# Nanobody swaps against methylamine utilization protein

The target is methylamine utilization protein from Pseudomonadaceae.

Target sequence: MNKRHLVTGLLVLGLGSAQAAPVAVQVVDSQGAPLADAVVMLSAPGLVPERRPAAIDQQNRRFVPHVLAVATGTAVSFPNTDDIRHQVYSFSSPKRFELPLYHGLPSTPVVFDQPGVVVVGCNIHDWMVGYVYVTTAGRSAVTDSQGQARLEAPDGHYQLALWHPDLSDKQEVAQPALDVAGKPVTLKLQLAVQQKPQSAEPASSAFEDAFHKATHDEAHP

Starting nanobody, numbered sequentially along its chain: QVQLQESGGGLVQAGGSLRLSCAASGSSSSITIAGWYRQAPGKQRELVAAINSNGLTLYANSVKGRFTISRDNAANTVYLQMNSLKPEDTAVYYCNVDAKTSLSDYEDYWGQGTQVTVSS

Structure prediction before any mutation:
Amino acid sequence: MNKRHLVTGLLVLGLGSAQAAPVAVQVVDSQGAPLADAVVMLSAPGLVPERRPAAIDQQNRRFVPHVLAVATGTAVSFPNTDDIRHQVYSFSSPKRFELPLYHGLPSTPVVFDQPGVVVVGCNIHDWMVGYVYVTTAGRSAVTDSQGQARLEAPDGHYQLALWHPDLSDKQEVAQPALDVAGKPVTLKLQLAVQQKPQSAEPASSAFEDAFHKATHDEAHP
Amino acid sequence: QVQLQESGGGLVQAGGSLRLSCAASGSSSSITIAGWYRQAPGKQRELVAAINSNGLTLYANSVKGRFTISRDNAANTVYLQMNSLKPEDTAVYYCNVDAKTSLSDYEDYWGQGTQVTVSS
């Protein structure tokens, strides 16, 4: 006879402008084809980032996912569910690190506390390249093979930006601002990416090419 | 605490060679990733070359084929062999090492820099 009054109070408090609305984004390239691996970011003053544990797995001699977007301060695990041992490393200035040759799960996740692009590789398989995109945006998601990403956003006015490892100028691309007002939002965005490497050096490794395409080689003291 | 001693900079004519050295001393921390960075006047500091604990290397496109990074783990020393030097290689060169303090914790150390000047 006593617990019924608490349920009524909770329903009144939580359902209005505090709830997140779905934001569905499709990204296409300049040819109109679905663009995978695009990072979609929503930013607003006072929007608190969601920091949840994240993982990049190693399967079939590939990083899965190929692009992982995380908020600053996120701990990322690097499980290896492949049938061979791998060695993970990065030379990128936001996080230089290496994980010695292993199988399974390393004992401690890697914390990414500086924003920017972290290109990860495998010492044994030079074609294995992955990306940890460390963002200050309050919400982020990465497009799938169909060019689709989904976010949840509270009501508000948002700056919207895109990033992709194949951008020619290596910088986030601003989009028109987005208003979220309690109803689902659907967007279709276009992002021009470089389809071919412009390097004249065929002996470059896949990791080295990915590093130079995606980073500015900056170092901070 | 790790201390870095850089050497090998100086003045050289275009087409010449220099070898930079960076010796790490101090605590018994293991060096995992090491590299050389450079900064020319009015420019941002940029990566020149990096090497990991297994000898995997990365080079800036502007130096690939001319510069070679290497390491001697027994001496705890990182080298940069710079051949076919050009005036655009003129910069202060900084050694950087990451020393492992735990399985997932690394400390970042920088040298004070050494001037390389390439005259035409």

All structures and binding outcomes here are computed predictions, not measurements.

## CDR2 and the target's helical patch

What verdict would you give L58->F/Y59->L? Binder L58 rests against target F91, E208 and F211, while binder Y59 makes backbone hydrogen bonds to target E208 and H212.

Very unfavourable: predicted binding falls far below that of the starting nanobody, which remains the working design. No reliable bound arrangement emerges. Phenylalanine may fit poorly in the leucine's space, but either swap could be responsible.

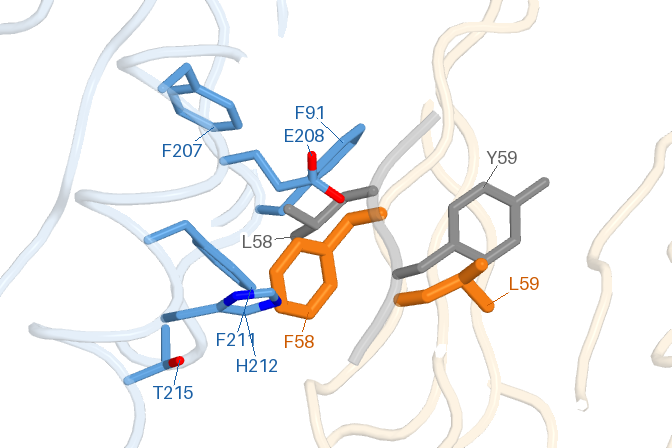
L58->F/Y59->L near target F91, E208, F211 and H212, with old side chains gray, new ones orange and target residues blue. The close-ups each come from a single predicted structure, whose polar contacts are dashed; the text follows the consensus of the predictions, so the two can differ.

## CDR3 and position 56 of CDR2

Is L56->I/Y106->W a gain in affinity? Binder L56 touches target Y89 and N123. Binder Y106 lies against target F97 and hydrogen-bonds to the backbone of target E98.

Yes, predicted affinity improves, and both swaps enter the working design. I56 keeps the same partners, while W106 settles against target L99 and V110. The larger ring may bury enough nonpolar surface to outweigh the lost hydrogen bond, although the isoleucine could also contribute.

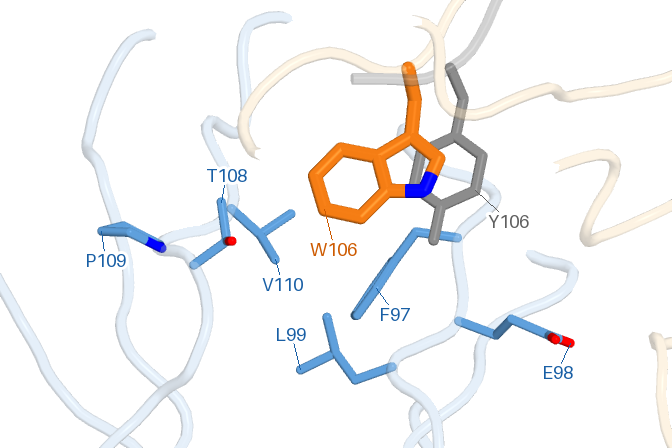
Y106->W among target F97, E98, L99 and V110.

How should D108->W fare relative to the working design? Binder D108 forms a salt bridge with target R96.

Binding is likely much impaired, and the nanobody can no longer be placed with confidence. Tryptophan removes the negative charge that paired with the arginine and adds considerable bulk. This lone swap suggests that the salt bridge, the small size of aspartate, or both are important here.

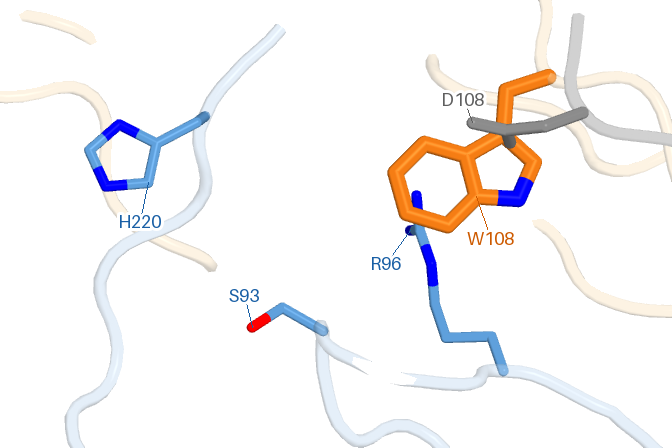
D108->W beside target S93, R96 and H220.

What happens when the binder carries N96->R/S104->D? Binder N96 hydrogen-bonds to target R96, and binder S104 just grazes target T108.

Binding probably deteriorates sharply, so the pair is dropped. There is no dependable structure to inspect. An arginine introduced beside the target's own arginine could cause repulsion or crowding, though a cost from the new aspartate cannot be excluded.

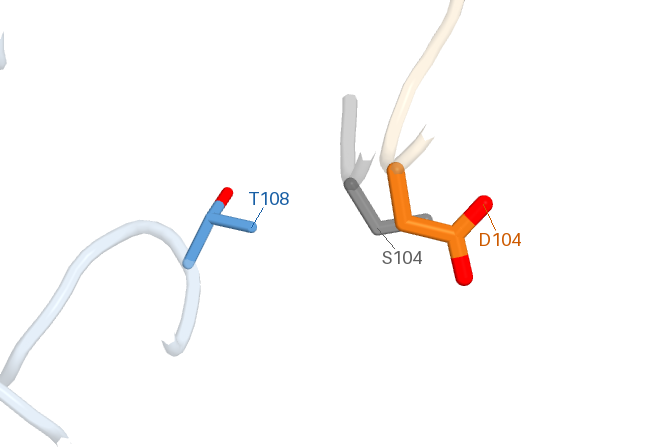
S104->D near target T108, with the variant overlaid on the earlier design's pose.

## CDR1 and CDR2 around target F91 and E98

Which way does affinity move with S53->A/N54->L? Binder S53 hydrogen-bonds to target E98 through both backbone and side chain, and binder N54 hydrogen-bonds to target Q87.

Downward, in the prediction, and the working design stays as it is. A53 only brushes target E98, and L54 leans on target Q87 without a hydrogen bond. Elsewhere, binder R45 gains contact with target A219, while binder T32 and K64 lose their packing against target E98 and E208, respectively. The likely cost is that nonpolar side chains now face polar groups they cannot satisfy.

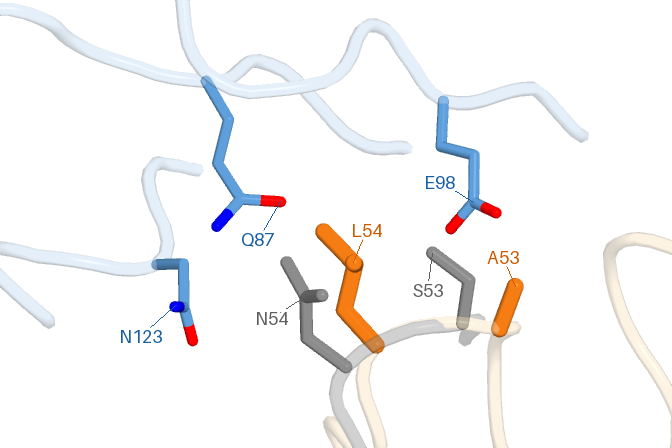
S53->A/N54->L facing target Q87, E98 and N123.

How would you judge I33->P/N52->T? Binder I33, in CDR1, contacts target F91, R96, F97 and E98. Binder N52, in CDR2, touches target F91.

Favourably: modelled binding goes up, and both swaps are carried forward. P33 holds on to target F91, R96 and F97, while T52 reaches target Y89 and E98 as well as F91. Binder T32 also gains a hydrogen bond to target E98. Proline may steady the loop, and threonine offers a methyl and a hydroxyl to a partly aromatic, partly polar surface. This round cannot divide the credit between them.

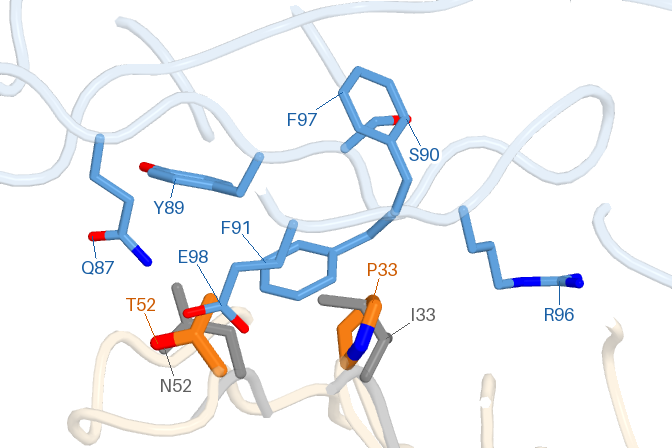
I33->P/N52->T against target Y89, F91, R96, F97 and E98.

Does T52->V/N54->Y raise affinity? Binder T52 sits against target Y89, F91 and E98, and binder N54 has its hydrogen bond to target Q87.

No, computed affinity drops steeply, leaving no trustworthy complex. Valine is close to threonine in shape but lacks its hydroxyl, and tyrosine is much larger than asparagine. Lost polarity at the first position or a disrupted hydrogen bond at the second could explain the fall.

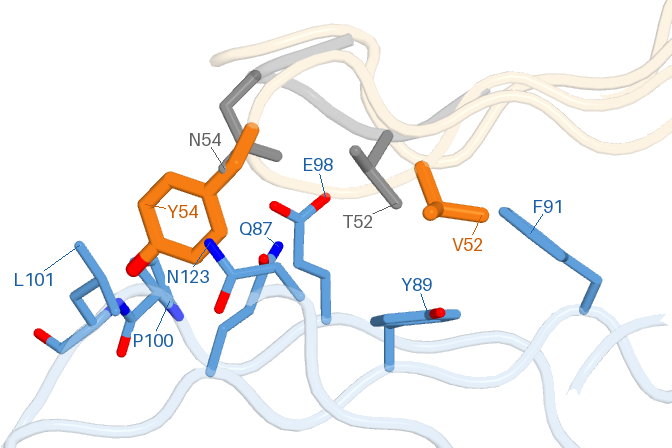
T52->V/N54->Y laid onto the earlier design's pose, near target Q87, Y89, F91 and E98.

What outcome would you expect from T52->I/Y59->R? Binder T52 again starts against target Y89, F91 and E98, with binder Y59 making backbone hydrogen bonds to target E208 and H212.

Binding is likely far weaker than in the working design, and its geometry is uncertain. Like valine, isoleucine removes the hydroxyl at position 52. Arginine could in principle make the same backbone bonds as tyrosine, so those contacts alone do not explain a penalty at position 59.

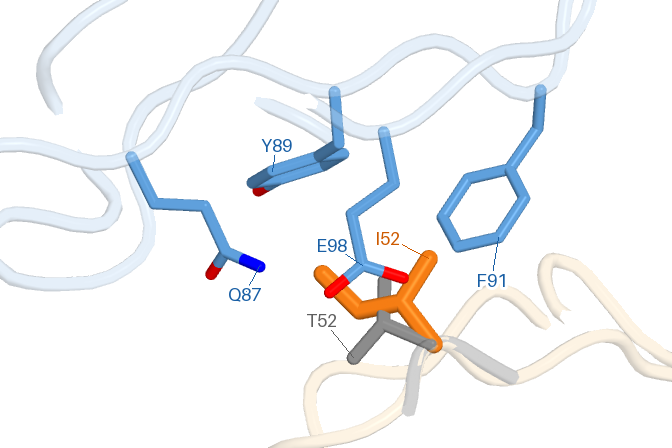
T52->I beside target Q87, Y89, F91 and E98.

What becomes of binding with L58->V alone? Binder L58 nestles among target F91, E208 and F211.

It probably weakens, so leucine stays. V58 touches the same target residues, and binder L103 gains a backbone hydrogen bond to target T108, so the contacts offer no obvious explanation. The shorter valine may fill the space between the target's strand and helix less snugly.

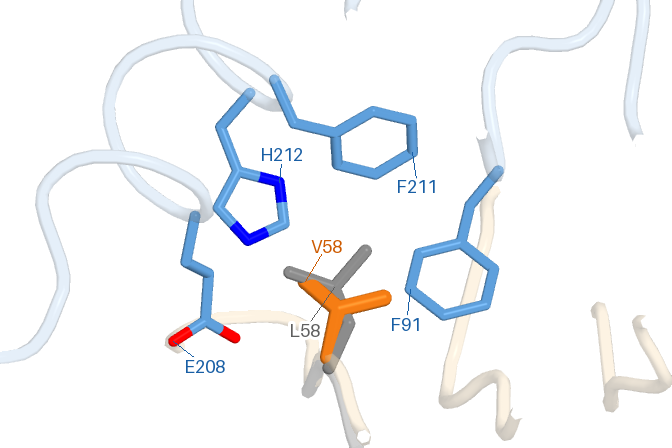
L58->V among target F91, E208, F211 and H212.

In which direction does P33->N/A50->F take affinity? Binder P33 lies against target F91, R96 and F97, and binder A50 also meets target F91.

Far downward, according to the prediction, with no credible placement of the binder. A phenyl ring may not fit where alanine's methyl group meets the target. Asparagine also puts a polar amide against aromatic rings and gives up proline's rigidity, so either swap could do harm.

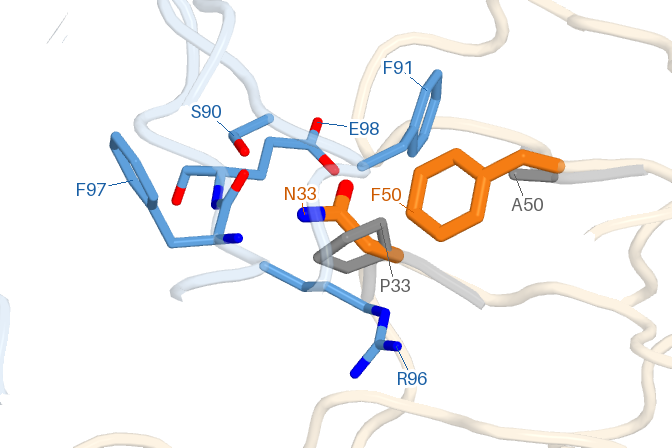
P33->N/A50->F superimposed on the earlier design's pose, by target F91, R96 and F97.

What is your verdict on N54->D/L58->M? Binder N54 hydrogen-bonds to target Q87, while binder L58 contacts target F91, E208 and F211.

Unfavourable: predicted binding goes down, and neither swap is kept. D54 preserves the bond to target Q87 but brings a negative charge close to target E98. M58 retains the leucine's partners and adds target F207, and binder L103 now touches target T108. Charge repulsion, or the cost of ordering a flexible methionine, may outweigh these added contacts.

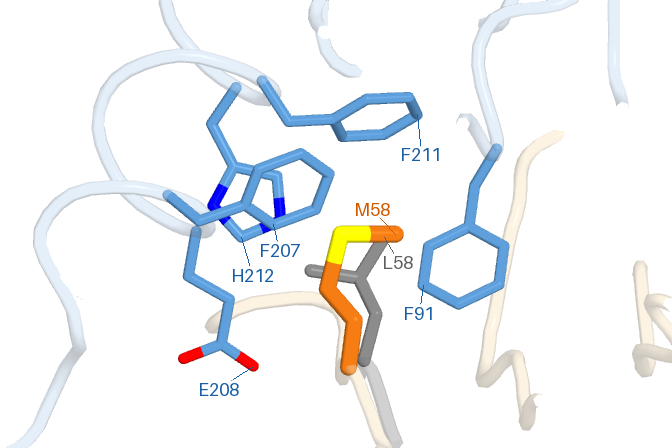
L58->M with target F91, F207, E208 and F211.

Is I51->L/S53->F an affinity-raising pair? Binder I51 makes only glancing contact with target F91, whereas binder S53 hydrogen-bonds to target E98.

No, it greatly reduces modelled affinity, and the bound arrangement is unresolved. Phenylalanine cannot replace the serine's side-chain hydrogen bond and may crowd the glutamate. The leucine could also disturb how CDR2 sits on the nanobody's core.

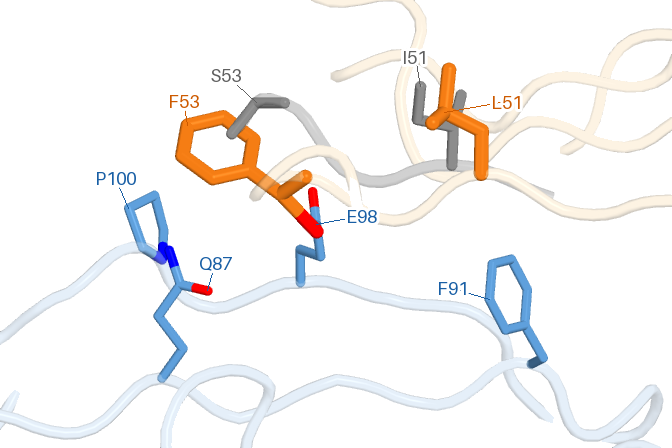
I51->L/S53->F near target Q87, F91, E98 and P100.

## CDR3 at target R96, and the CDR2 contacts

How would you expect D98->N to compare with the working design? Binder D98 rests against target R96, although the salt bridge they share in the starting complex is absent at this stage.

Binding is likely improved, and N98 joins the working design. It still lies against target R96, so the contacts do not reveal the cause. One possibility is that a neutral amide is easier to bury than a carboxylate that makes no salt bridge.

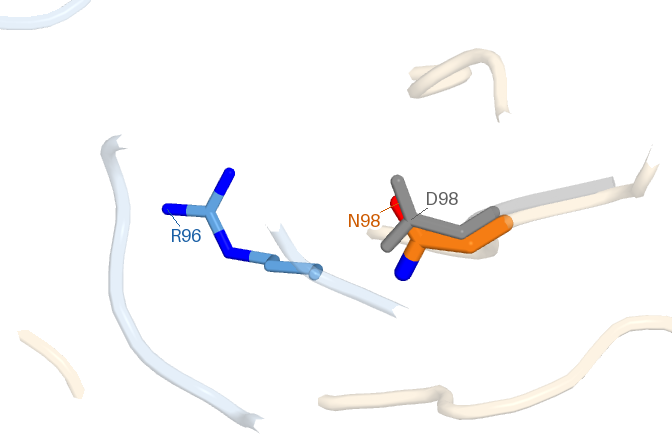
D98->N next to target R96.

How does binding respond to Y59->E/N96->L? Binder Y59 makes backbone hydrogen bonds to target E208 and H212, and binder N96 now only skims target R96.

It probably deteriorates severely, and no convincing complex is found. Glutamate could be repelled by target E208. However, every round that replaces binder Y59 or N96 fares badly whatever the new charge, so losing the original side chains may matter more. Neither position is tested alone.

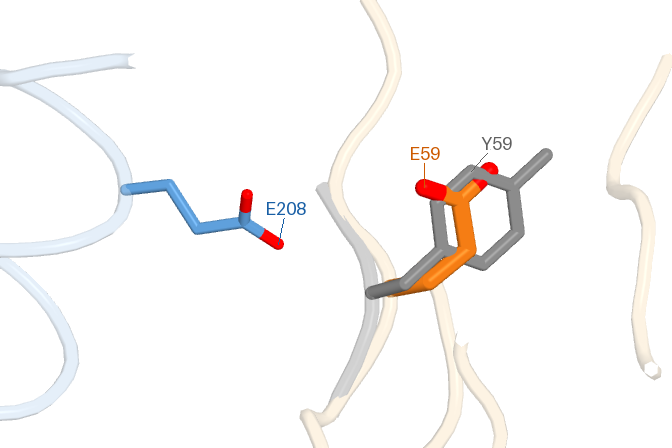
Y59->E near target E208, with the variant placed on the earlier design's pose.

Where does affinity go with A50->E/S53->T? Binder A50 touches target F91, and binder S53 holds target E98 through backbone and side-chain hydrogen bonds.

Steeply downward, as computed, so the working design is unchanged. The new contacts cannot be read reliably. Glutamate, like phenylalanine before it, may be too large for position 50, and it would press a charge against an aromatic ring. Threonine keeps a hydroxyl, but its extra methyl could upset the bonding to target E98.

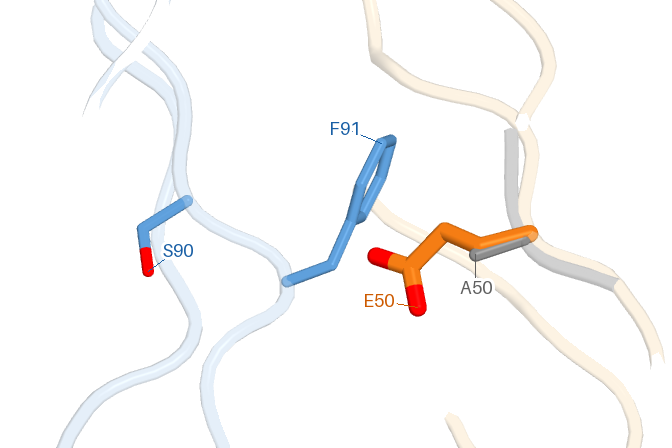
A50->E set onto the earlier design's pose, beside target S90 and F91.

## The whole interface

The best design carries I33->P/N52->T/L56->I/D98->N/Y106->W. It is predicted to bind far better than the starting nanobody, with moderate confidence in the modelled interface.

Its sequence: QVQLQESGGGLVQAGGSLRLSCAASGSSSSITPAGWYRQAPGKQRELVAAITSNGITLYANSVKGRFTISRDNAANTVYLQMNSLKPEDTAVYYCNVNAKTSLSDWEDYWGQGTQVTVSS

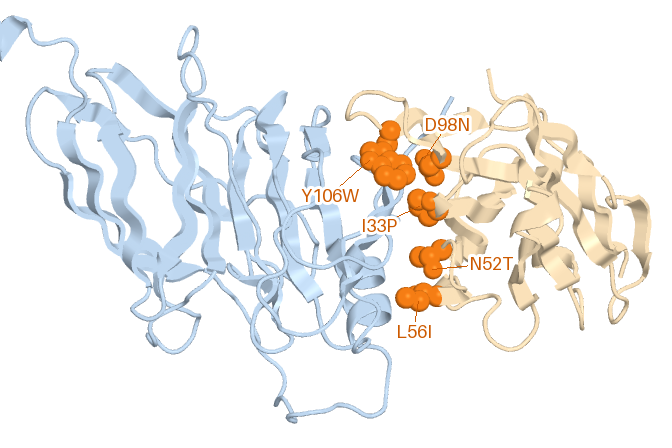
The final complex, with the target pale blue, the binder pale orange and the side chains that differ from the start as orange spheres.

What does this target want from a binder?

Around target Y89 and F91, the predictions favour compact side chains: proline at binder position 33, alanine at 50, threonine at 52 and isoleucine at 56. Leucine at 58 spans target F91 and the helix bearing E208 and F211, and is preferred over valine. Binder L47, Y59 and K64 also engage that helix.

At target E98 and Q87, they favour small, neutral hydrogen-bonding residues, namely binder T32, S53 and N54. Target R96 is best served by a salt bridge from binder D108 and a neutral N98, with a further hydrogen bond from framework Y37. A large aromatic appears to suit binder position 106, though its placement varies: in the final complex, W106 lies against target K95, F97 and E98.

The predictions disfavour large residues at binder position 50, nonpolar or bulky ones at 52 to 54, a negative charge near target E98, and replacement of binder Y59, N96 or D108. The evidence is most direct at positions 58, 98 and 108, where swaps are made singly. The other preferences rest on paired swaps or modelled contacts and are less certain.